Researcher: The target is a BTB/POZ domain-containing protein from Ditylenchus destructor.

Target sequence: MSVNNPTPNSEWIRLNVGGKVFQTRKDTLSRYPDTFLDRLVNGGLPSDKDESGAYLIDADPEHFRTILNYLRRGSVTLDASKVILGDLLREADFFNIEPLVDEILPRTASGMWQLANGWRGR

Starting minibinder: DELIEVVERAIRLLEELADSATDPGDRRFFRDARDFLRLALRIVRRLERRRDGGPSRSRYIVFRFALRIYRALRQ

Structure prediction before any mutation:
Amino acid sequence: MSVNNPTPNSEWIRLNVGGKVFQTRKDTLSRYPDTFLDRLVNGGLPSDKDESGAYLIDADPEHFRTILNYLRRGSVTLDASKVILGDLLREADFFNIEPLVDEILPRTASGMWQLANGWRGR
Amino acid sequence: DELIEVVERAIRLLEELADSATDPGDRRFFRDARDFLRLALRIVRRLERRRDGGPSRSRYIVFRFALRIYRALRQ
């Protein structure tokens, strides 16, 4: 079984998401084909850049760390009781990360149902 | 499509309940549930269009949530 580790010469990419700058390897952004970030860094989309050369992305920086960590690890740890918000689901959809959407949807539904039970006491 | 119709009816019911709610916590919950179902339905339709295949797992998750709302609110 072989493991393809990133090489030392893998390109580093800077992303300016809603005014906050994130930095990661290009291979991380390309982990899942046809996502917004994969297409952006592989030249499949027109791209705006800030003055420092970072890709400008009009998205929610509050949730982008979670998006990026999913791309890094292929999994996400969420506190389903409070933290899975419709906002994270919107961001996963915006970035077109289908396997992440498939992970968030059931947890968001579960969390909202738990709130409904507490809301009504039923 | 019966599943989609159930979800759409749940969205309308939540909208009506949010509009008539007097408690701010109730209103927030009804709006959040409505917004979730709208987003989830849009995403499911998008995913199913791209797959060219059968129904997604997410469709049944959204449907079950909508059905649970109906049952909880029939009282």
């Amino acid at each position: 079984m072989s493991v393809n580790n990133p090489t030392p010469n893998s390109e580093w990419i800077r992303l300016n998401v809603g005014g906050k700058v994130f930095q990661t390897r290009k291979d991380t952004l390309s982990r899942y084909p046809d996502t917004f970030l994969d297409r952006l860094v592989n030249g499949g989309l027109p791209s705006d850049k800030d003055e420092s050369g970072a890709y400008l992305i009009d998205a929610d920086p509050e949730h982008f760390r979670t998006i990026l960590n999913y791309l890094r690890r292929g999994s996400v740890t969420l506190d389903a009781s409070k933290v899975i918000l419709g906002d994270l689901l919107r961001e996963a959809d915006f970035f077109n990360i289908e396997p992440l959407v498939d992970e968030i949807l059931p947890r968001t539904a579960s969390g909202m149902w738990q709130l409904a039970n507490g809301w009504r006491g039923r | 499509d019966e599943l989609i119709e159930v979800v759409e009816r749940a969205i309308r019911l939540l909208e009506e309940l949010a509009d008539s709610a007097t408690d701010p916590g109730d209103r927030r919950f009804f709006r959040d549930a409505r917004d979730f179902l709208r987003l989830a339905l849009r995403i499911v339709r998008r995913l199913e269009r791209r797959r060219d295949g059968g129904p997604s797992r997410s469709r049944y998750i959204v449907f079950r949530f909508a059905l649970r709302i109906y049952r909880a609110l029939r009282q």

Modeller: All structures and binding changes here are computed predictions, not measurements.

Researcher: Is Arg68Asn+Ala72Asp in the binder good or bad for binding?

Modeller: Neither, by prediction, so the starting design remains the incumbent, our best so far. Both edits lie in the binder's third helix. Asn68 rests against the target's Trp113 as the arginine does, while Asp72 trades alanine's packing there for glancing contact with the target's Trp113, Asn117 and Arg120.

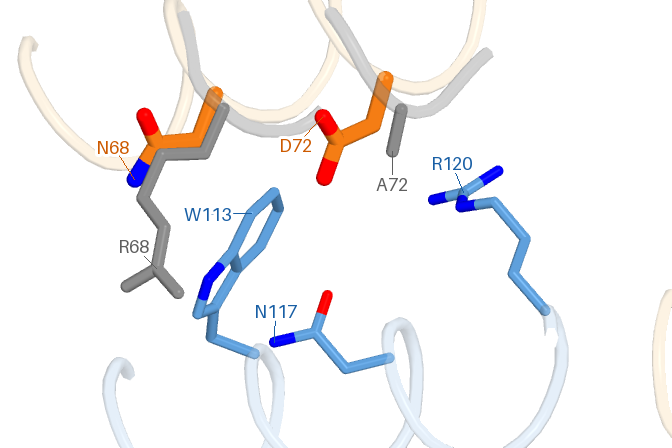
Arg68Asn+Ala72Asp beside target Trp113, Asn117 and Arg120, with old side chains gray, new ones orange and target residues blue. In every panel, a dashed line is a polar contact in that particular model; the discussion ignores those that don't recur across predictions.

Researcher: Is Phe29Asn expected to bind more strongly or more weakly?

Modeller: Neither; it looks about equal, and the incumbent stays. In the second helix, Phe29 lies against the target's Ala116 and Trp119, and the smaller, polar asparagine keeps only Trp119. The binder's Leu14 also reaches that tryptophan now, and its Arg46 packs against target Asp93. An aromatic ring seems dispensable at 29.

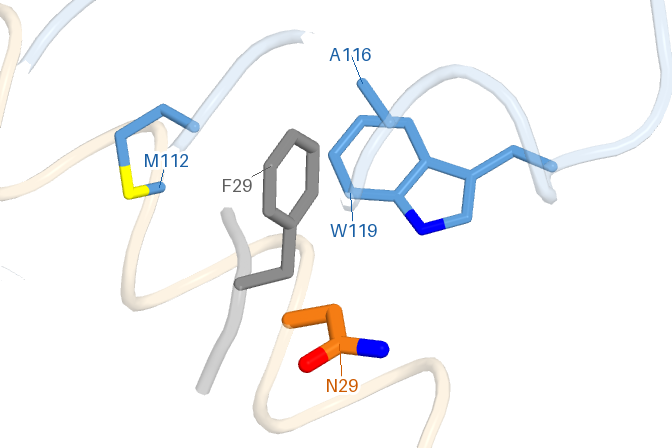
Phe29Asn with target Met112, Ala116 and Trp119.

Researcher: Rank Leu39Ala+Ala40Met+Arg46Met against the incumbent.

Modeller: The incumbent is predicted to bind far more strongly, and the candidate cannot be placed reliably on the target. These second-helix edits shrink a leucine that covers the target's Leu89 and Arg90, enlarge an alanine that grazes its Leu105, and remove the charge that pairs with its Asp93. Any of them could be responsible.

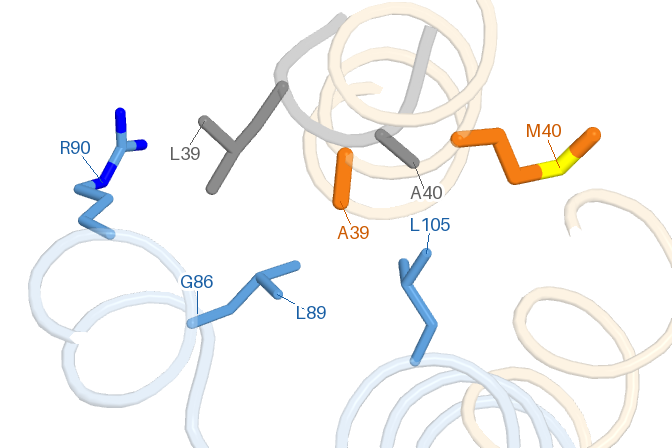
Leu39Ala+Ala40Met laid onto the incumbent's pose, with target Gly86, Leu89, Arg90 and Leu105.

Researcher: Does Gly25Trp+Phe30Leu+Arg68Leu damage binding?

Modeller: It doesn't; predicted binding is stable, and the incumbent stays. Gly25 only brushes the target's Trp119, and tryptophan in its place finds no lasting partner. Leu30 takes over phenylalanine's contact with Trp119, and Leu68 takes over arginine's with target Trp113. Both target rings appear to accept an aliphatic neighbour.

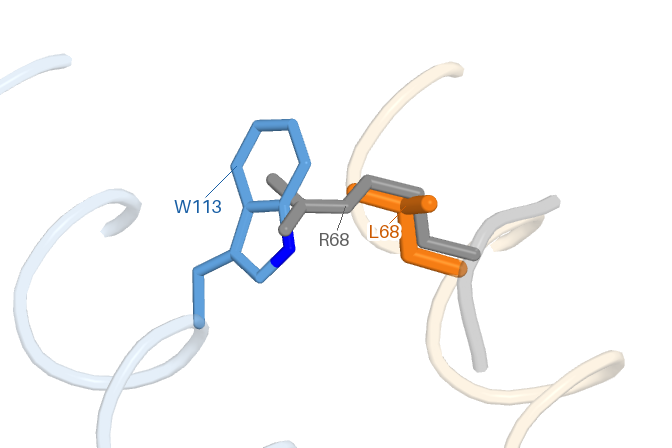
Arg68Leu beside target Trp113.

Researcher: Good or bad for binding: Ala40Lys?

Modeller: Very bad, in the prediction, which yields no trustworthy bound arrangement. Ala40 just reaches the target's Leu105. A long, charged side chain probably cannot fit against that hydrophobic surface without parting the helices or burying its charge. This makes Ala40Met a plausible culprit earlier, though it doesn't prove it.

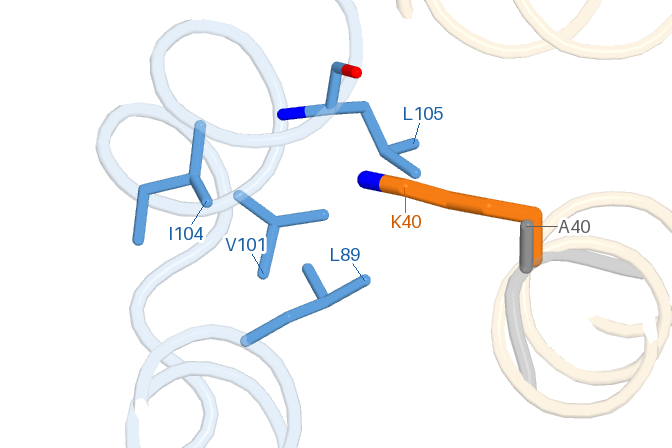
Ala40Lys laid onto the incumbent's pose, with target Leu89, Val101, Ile104 and Leu105.

Researcher: Stronger or weaker with Leu39Arg?

Modeller: Much weaker, as modelled, with the binder's position left uncertain. Leu39 packs against the target's Leu89 and Arg90. Arginine gives up that compact hydrophobic shape and would bring a positive charge near another. The candidate containing Ala39 also fares badly, which is consistent with a need for leucine's packing.

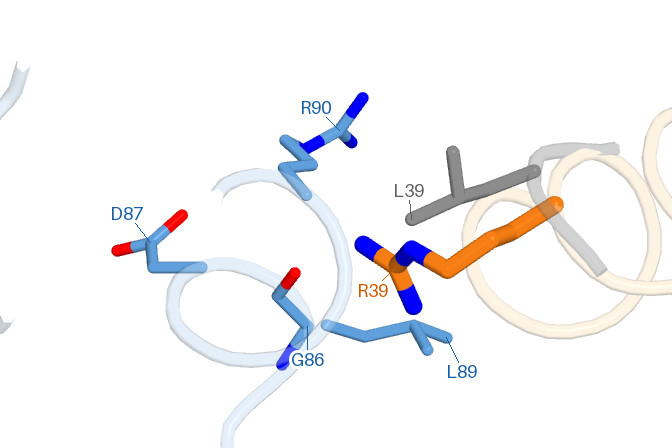
Leu39Arg laid onto the incumbent's pose, with target Gly86, Asp87, Leu89 and Arg90.

Researcher: Which binds more strongly, Ser58Leu or the incumbent?

Modeller: The candidate is predicted to be far stronger and becomes the incumbent. Ser58, in the third helix, hydrogen bonds to the target's Asp102. Leucine gives up that bond but lies against the target's Asp102, Leu105 and Pro106. Covering this largely nonpolar patch is probably worth more than a hydrogen bond that water could also supply. The gain comes even though the binder's Phe29 slips off target Trp119.

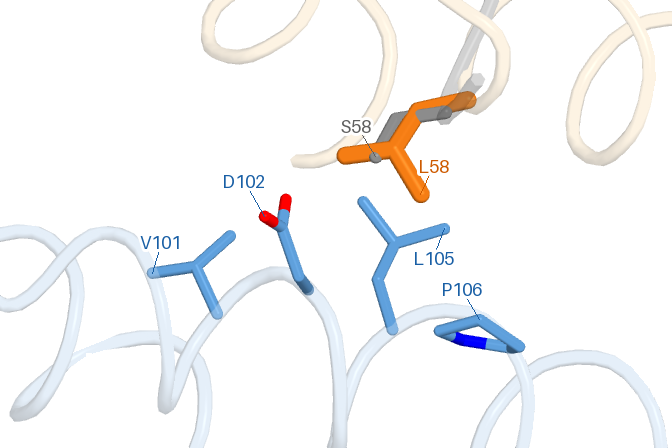
Ser58Leu with target Val101, Asp102, Leu105 and Pro106.

Researcher: Does binding suffer with Ile43Phe+Phe65Met?

Modeller: It does, severely, by prediction; no dependable complex emerges. In the incumbent, Ile43 fits against the target's Leu89, Asp93 and Val101, and Phe65 against its Ala109, Met112 and Trp113. Both replacements are hydrophobic, so shape is the likely problem. A ring may crowd position 43, or methionine may fill position 65 poorly, but the two can't be separated.

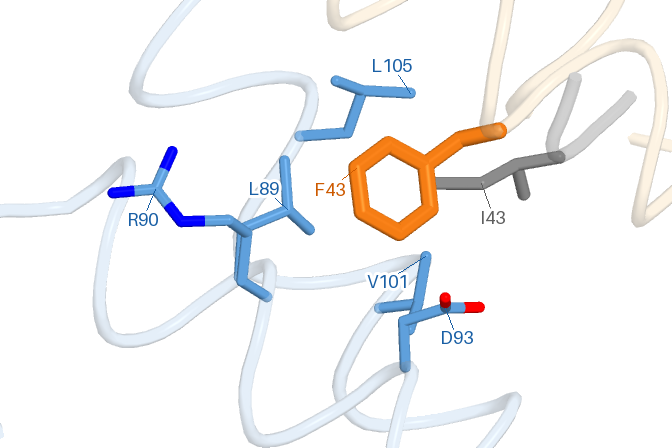
Ile43Phe with target Leu89, Arg90, Asp93, Val101 and Leu105.

Researcher: Is Arg50Leu+Phe65Tyr good or bad for binding?

Modeller: The predicted effect is very bad, and the docking is unreliable. The incumbent's Arg50 forms salt bridges with the target's Asp34 and Glu98 and a hydrogen bond with its Asn96, none of which a leucine side chain can make. Tyrosine keeps the ring at 65 but adds a hydroxyl in mostly nonpolar surroundings. Either edit could explain the loss.

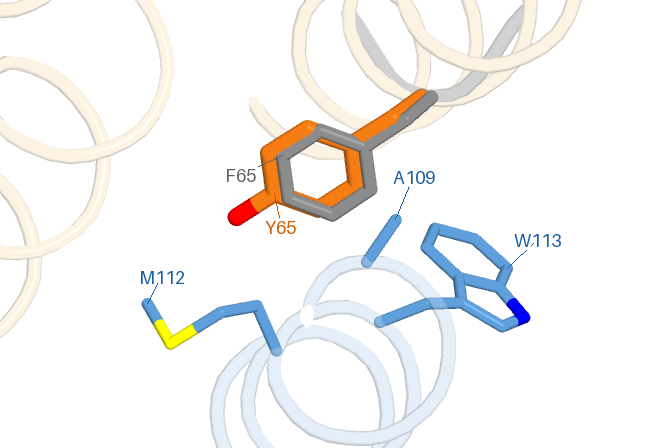
Phe65Tyr with target Ala109, Met112 and Trp113.

Researcher: Pick the word for Phe29Met+Leu47Tyr+Ala72Arg: stronger or weaker?

Modeller: Stronger, as computed, and all three edits pass into the new incumbent. Phe29 touches the target's Met112, Leu115 and Ala116, whereas Met29 touches Leu115 and Trp119. Tyr47 rests on target Glu98, as leucine does. Ala72 contacts the target's Trp113 and Arg120, while the longer Arg72 lies along Trp113 and Asn117 and hydrogen bonds to the backbone of Asn117 and Trp119.

Elsewhere, the binder's Phe36 gains contact with target Met112, its Arg50 loses target Asp34, and its Leu58 loses target Pro106. The new backbone bonds are an attractive explanation, but no edit can take the credit alone.

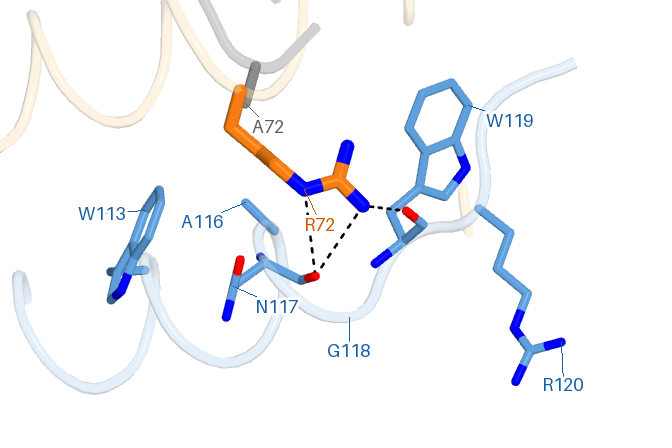
Ala72Arg with target Trp113, Ala116, Asn117, Gly118, Trp119 and Arg120.

Researcher: How does Tyr47Phe+Arg68Glu rank against the incumbent?

Modeller: The incumbent has far stronger predicted binding. Locally, little seems lost: Phe47 keeps target Glu98 and adds Val101, and Glu68 still touches target Trp113. The binder's Leu14 and Ala33 even gain target Trp119, and its Ile43 gains target Leu105. However, the binder's Asp26 and Arg72 both lose their hydrogen bonds to Trp119. Removing the hydroxyl or reversing the charge may shift the binder enough to break them.

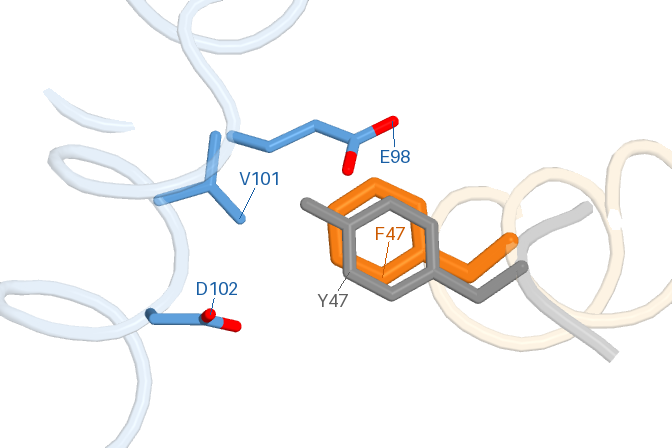
Tyr47Phe with target Glu98, Val101 and Asp102.

Researcher: Assess whether Arg51Gly damages binding.

Modeller: It does; predicted binding suffers. Arg51, late in the second helix, forms a salt bridge with the target's Glu98, while glycine makes no persistent contact. The binder's distant Asp26 also loses its hydrogen bond to target Trp119. The missing charge pair is the simplest explanation, though glycine may loosen the helix too.

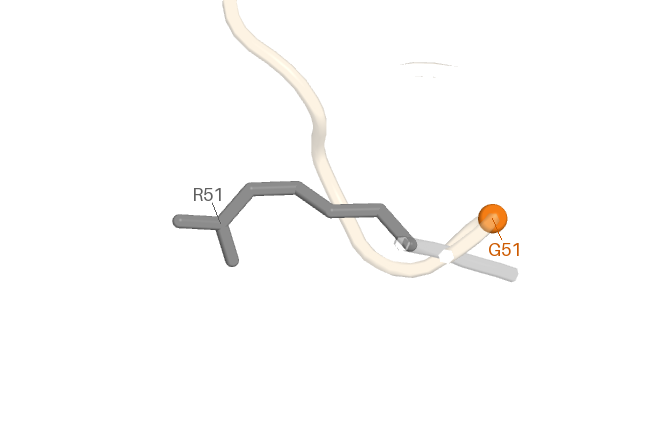
Arg51Gly with the incumbent laid onto the new pose and no target residue near enough to draw.

Researcher: Would Leu58Met be good or bad?

Modeller: Very bad for predicted binding. Methionine touches the same target residues as leucine, Asp102 and Leu105, so the local contacts don't explain it. Farther away, the binder's Leu14 and Ile69 gain contact with target Trp119, while Asp26 and Arg72 again lose their hydrogen bonds to it. Perhaps leucine's branched shape seats the helix in a way that neither methionine nor serine can.

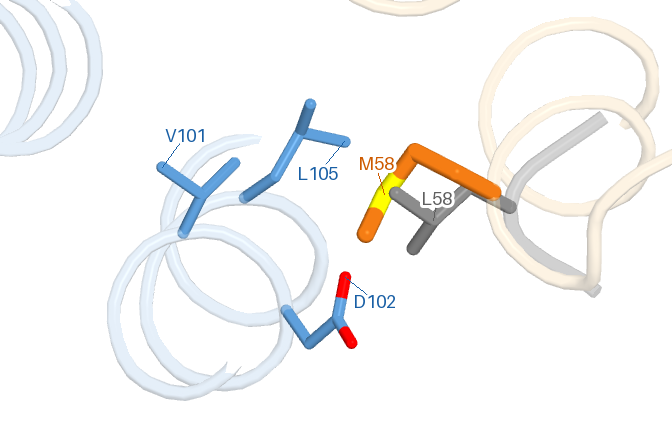
Leu58Met with target Val101, Asp102 and Leu105.

Researcher: Does Phe30Tyr+Asp32Asn+Phe65Gln make binding stronger or weaker?

Modeller: Far weaker, according to the prediction, which settles on no credible binding mode. In the incumbent, Phe30 meets the target's Trp119, Asp32 its Met112, and Phe65 its Ala109, Met112 and Trp113. Putting a polar amide on that last patch looks the most disruptive. Every candidate replacing Phe65 has fallen sharply, but always with other edits, so the case is circumstantial.

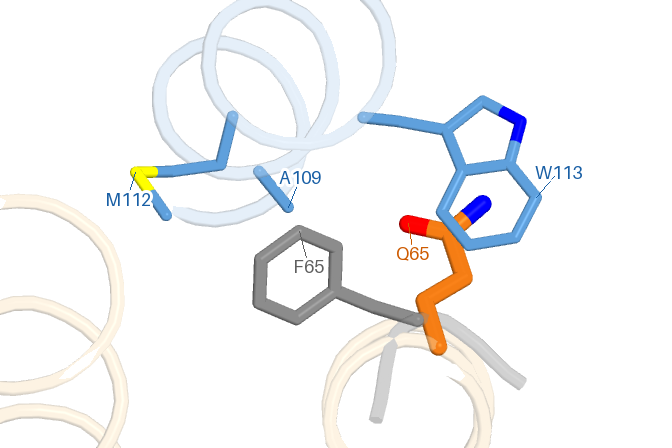
Phe65Gln with target Ala109, Met112 and Trp113.

Researcher: Rank Arg45Val+Arg46Lys against the incumbent.

Modeller: The candidate appears stronger in the prediction and takes over as incumbent. Neither arginine nor valine at 45 holds a contact with the target, and Lys46 preserves arginine's salt bridge to target Asp93. A positive charge evidently suits that partner, but the contacts don't reveal why the pair of edits helps.

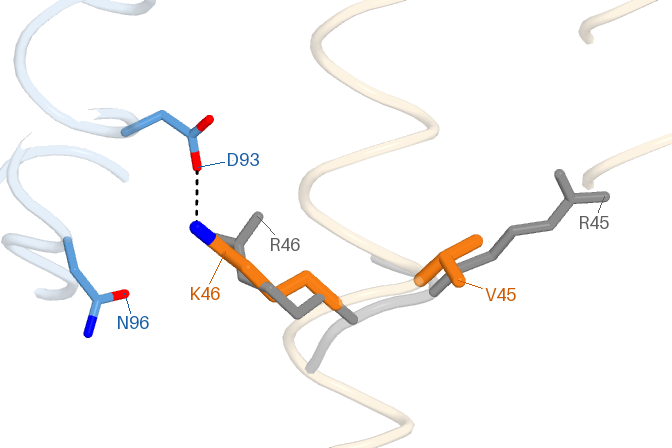
Arg45Val+Arg46Lys with target Asp93 and Asn96.

Researcher: Does Asp1Ser+Ala33Leu+Asp52Ser harm binding?

Modeller: No; modelled binding holds steady, and the incumbent stays. Positions 1 and 52 are in binder loops and don't engage the target before or after. Ala33 skims the target's Met112, and leucine packs against both Met112 and Ala116. There seems to be room for it, but the added contact brings no evident gain in this combination.

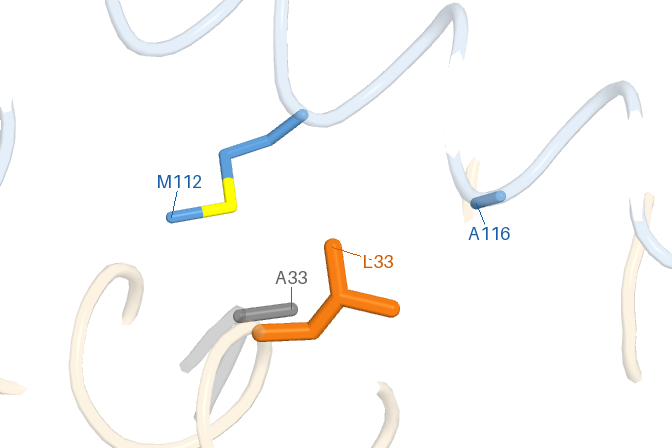
Ala33Leu with target Met112 and Ala116.

Researcher: Which design is best overall?

Modeller: The one carrying Phe29Met+Arg45Val+Arg46Lys+Leu47Tyr+Ser58Leu+Ala72Arg. Its predicted binding is far better than the starting design's, and its interface is modelled with confidence.

Final sequence: DELIEVVERAIRLLEELADSATDPGDRRMFRDARDFLRLALRIVVKYERRRDGGPSRLRYIVFRFALRIYRRLRQ

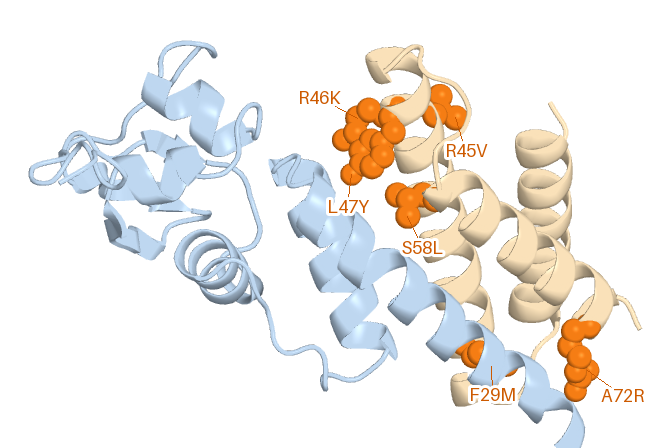
The final complex, with the target pale blue, the binder pale orange and side chains that differ from the start as orange spheres.

Researcher: What does this target want from a binder?

Modeller: The predictions favor closely fitted hydrophobic side chains from the binder's second and third helices. Phe36, Leu39 and Ile43 cover the surface around target Leu89, Leu58 sits on target Leu105, and Phe65 meets the target's Ala109, Met112 and Trp113. The clearest single-edit evidence supports leucine at 39 and 58 and a small residue at 40. Phe36 is never varied, and Ile43 and Phe65 change only alongside other edits.

Around that core, they favor positive charges at binder positions 46 and 51, facing the target's Asp93 and Glu98, and probably keeping Tyr47 and Arg50. At the other end, hydrogen bonds from the binder's Asp26 and Arg72 to the target's Asn117 and Trp119 region accompany the best designs. Binder positions 29, 30 and 33 look more forgiving, as does 68, though glutamate there is suspect.

They argue against long, charged residues at 39 or 40, glycine at 51, and treating hydrophobic residues as interchangeable: even methionine for leucine at 58 costs a great deal of predicted binding.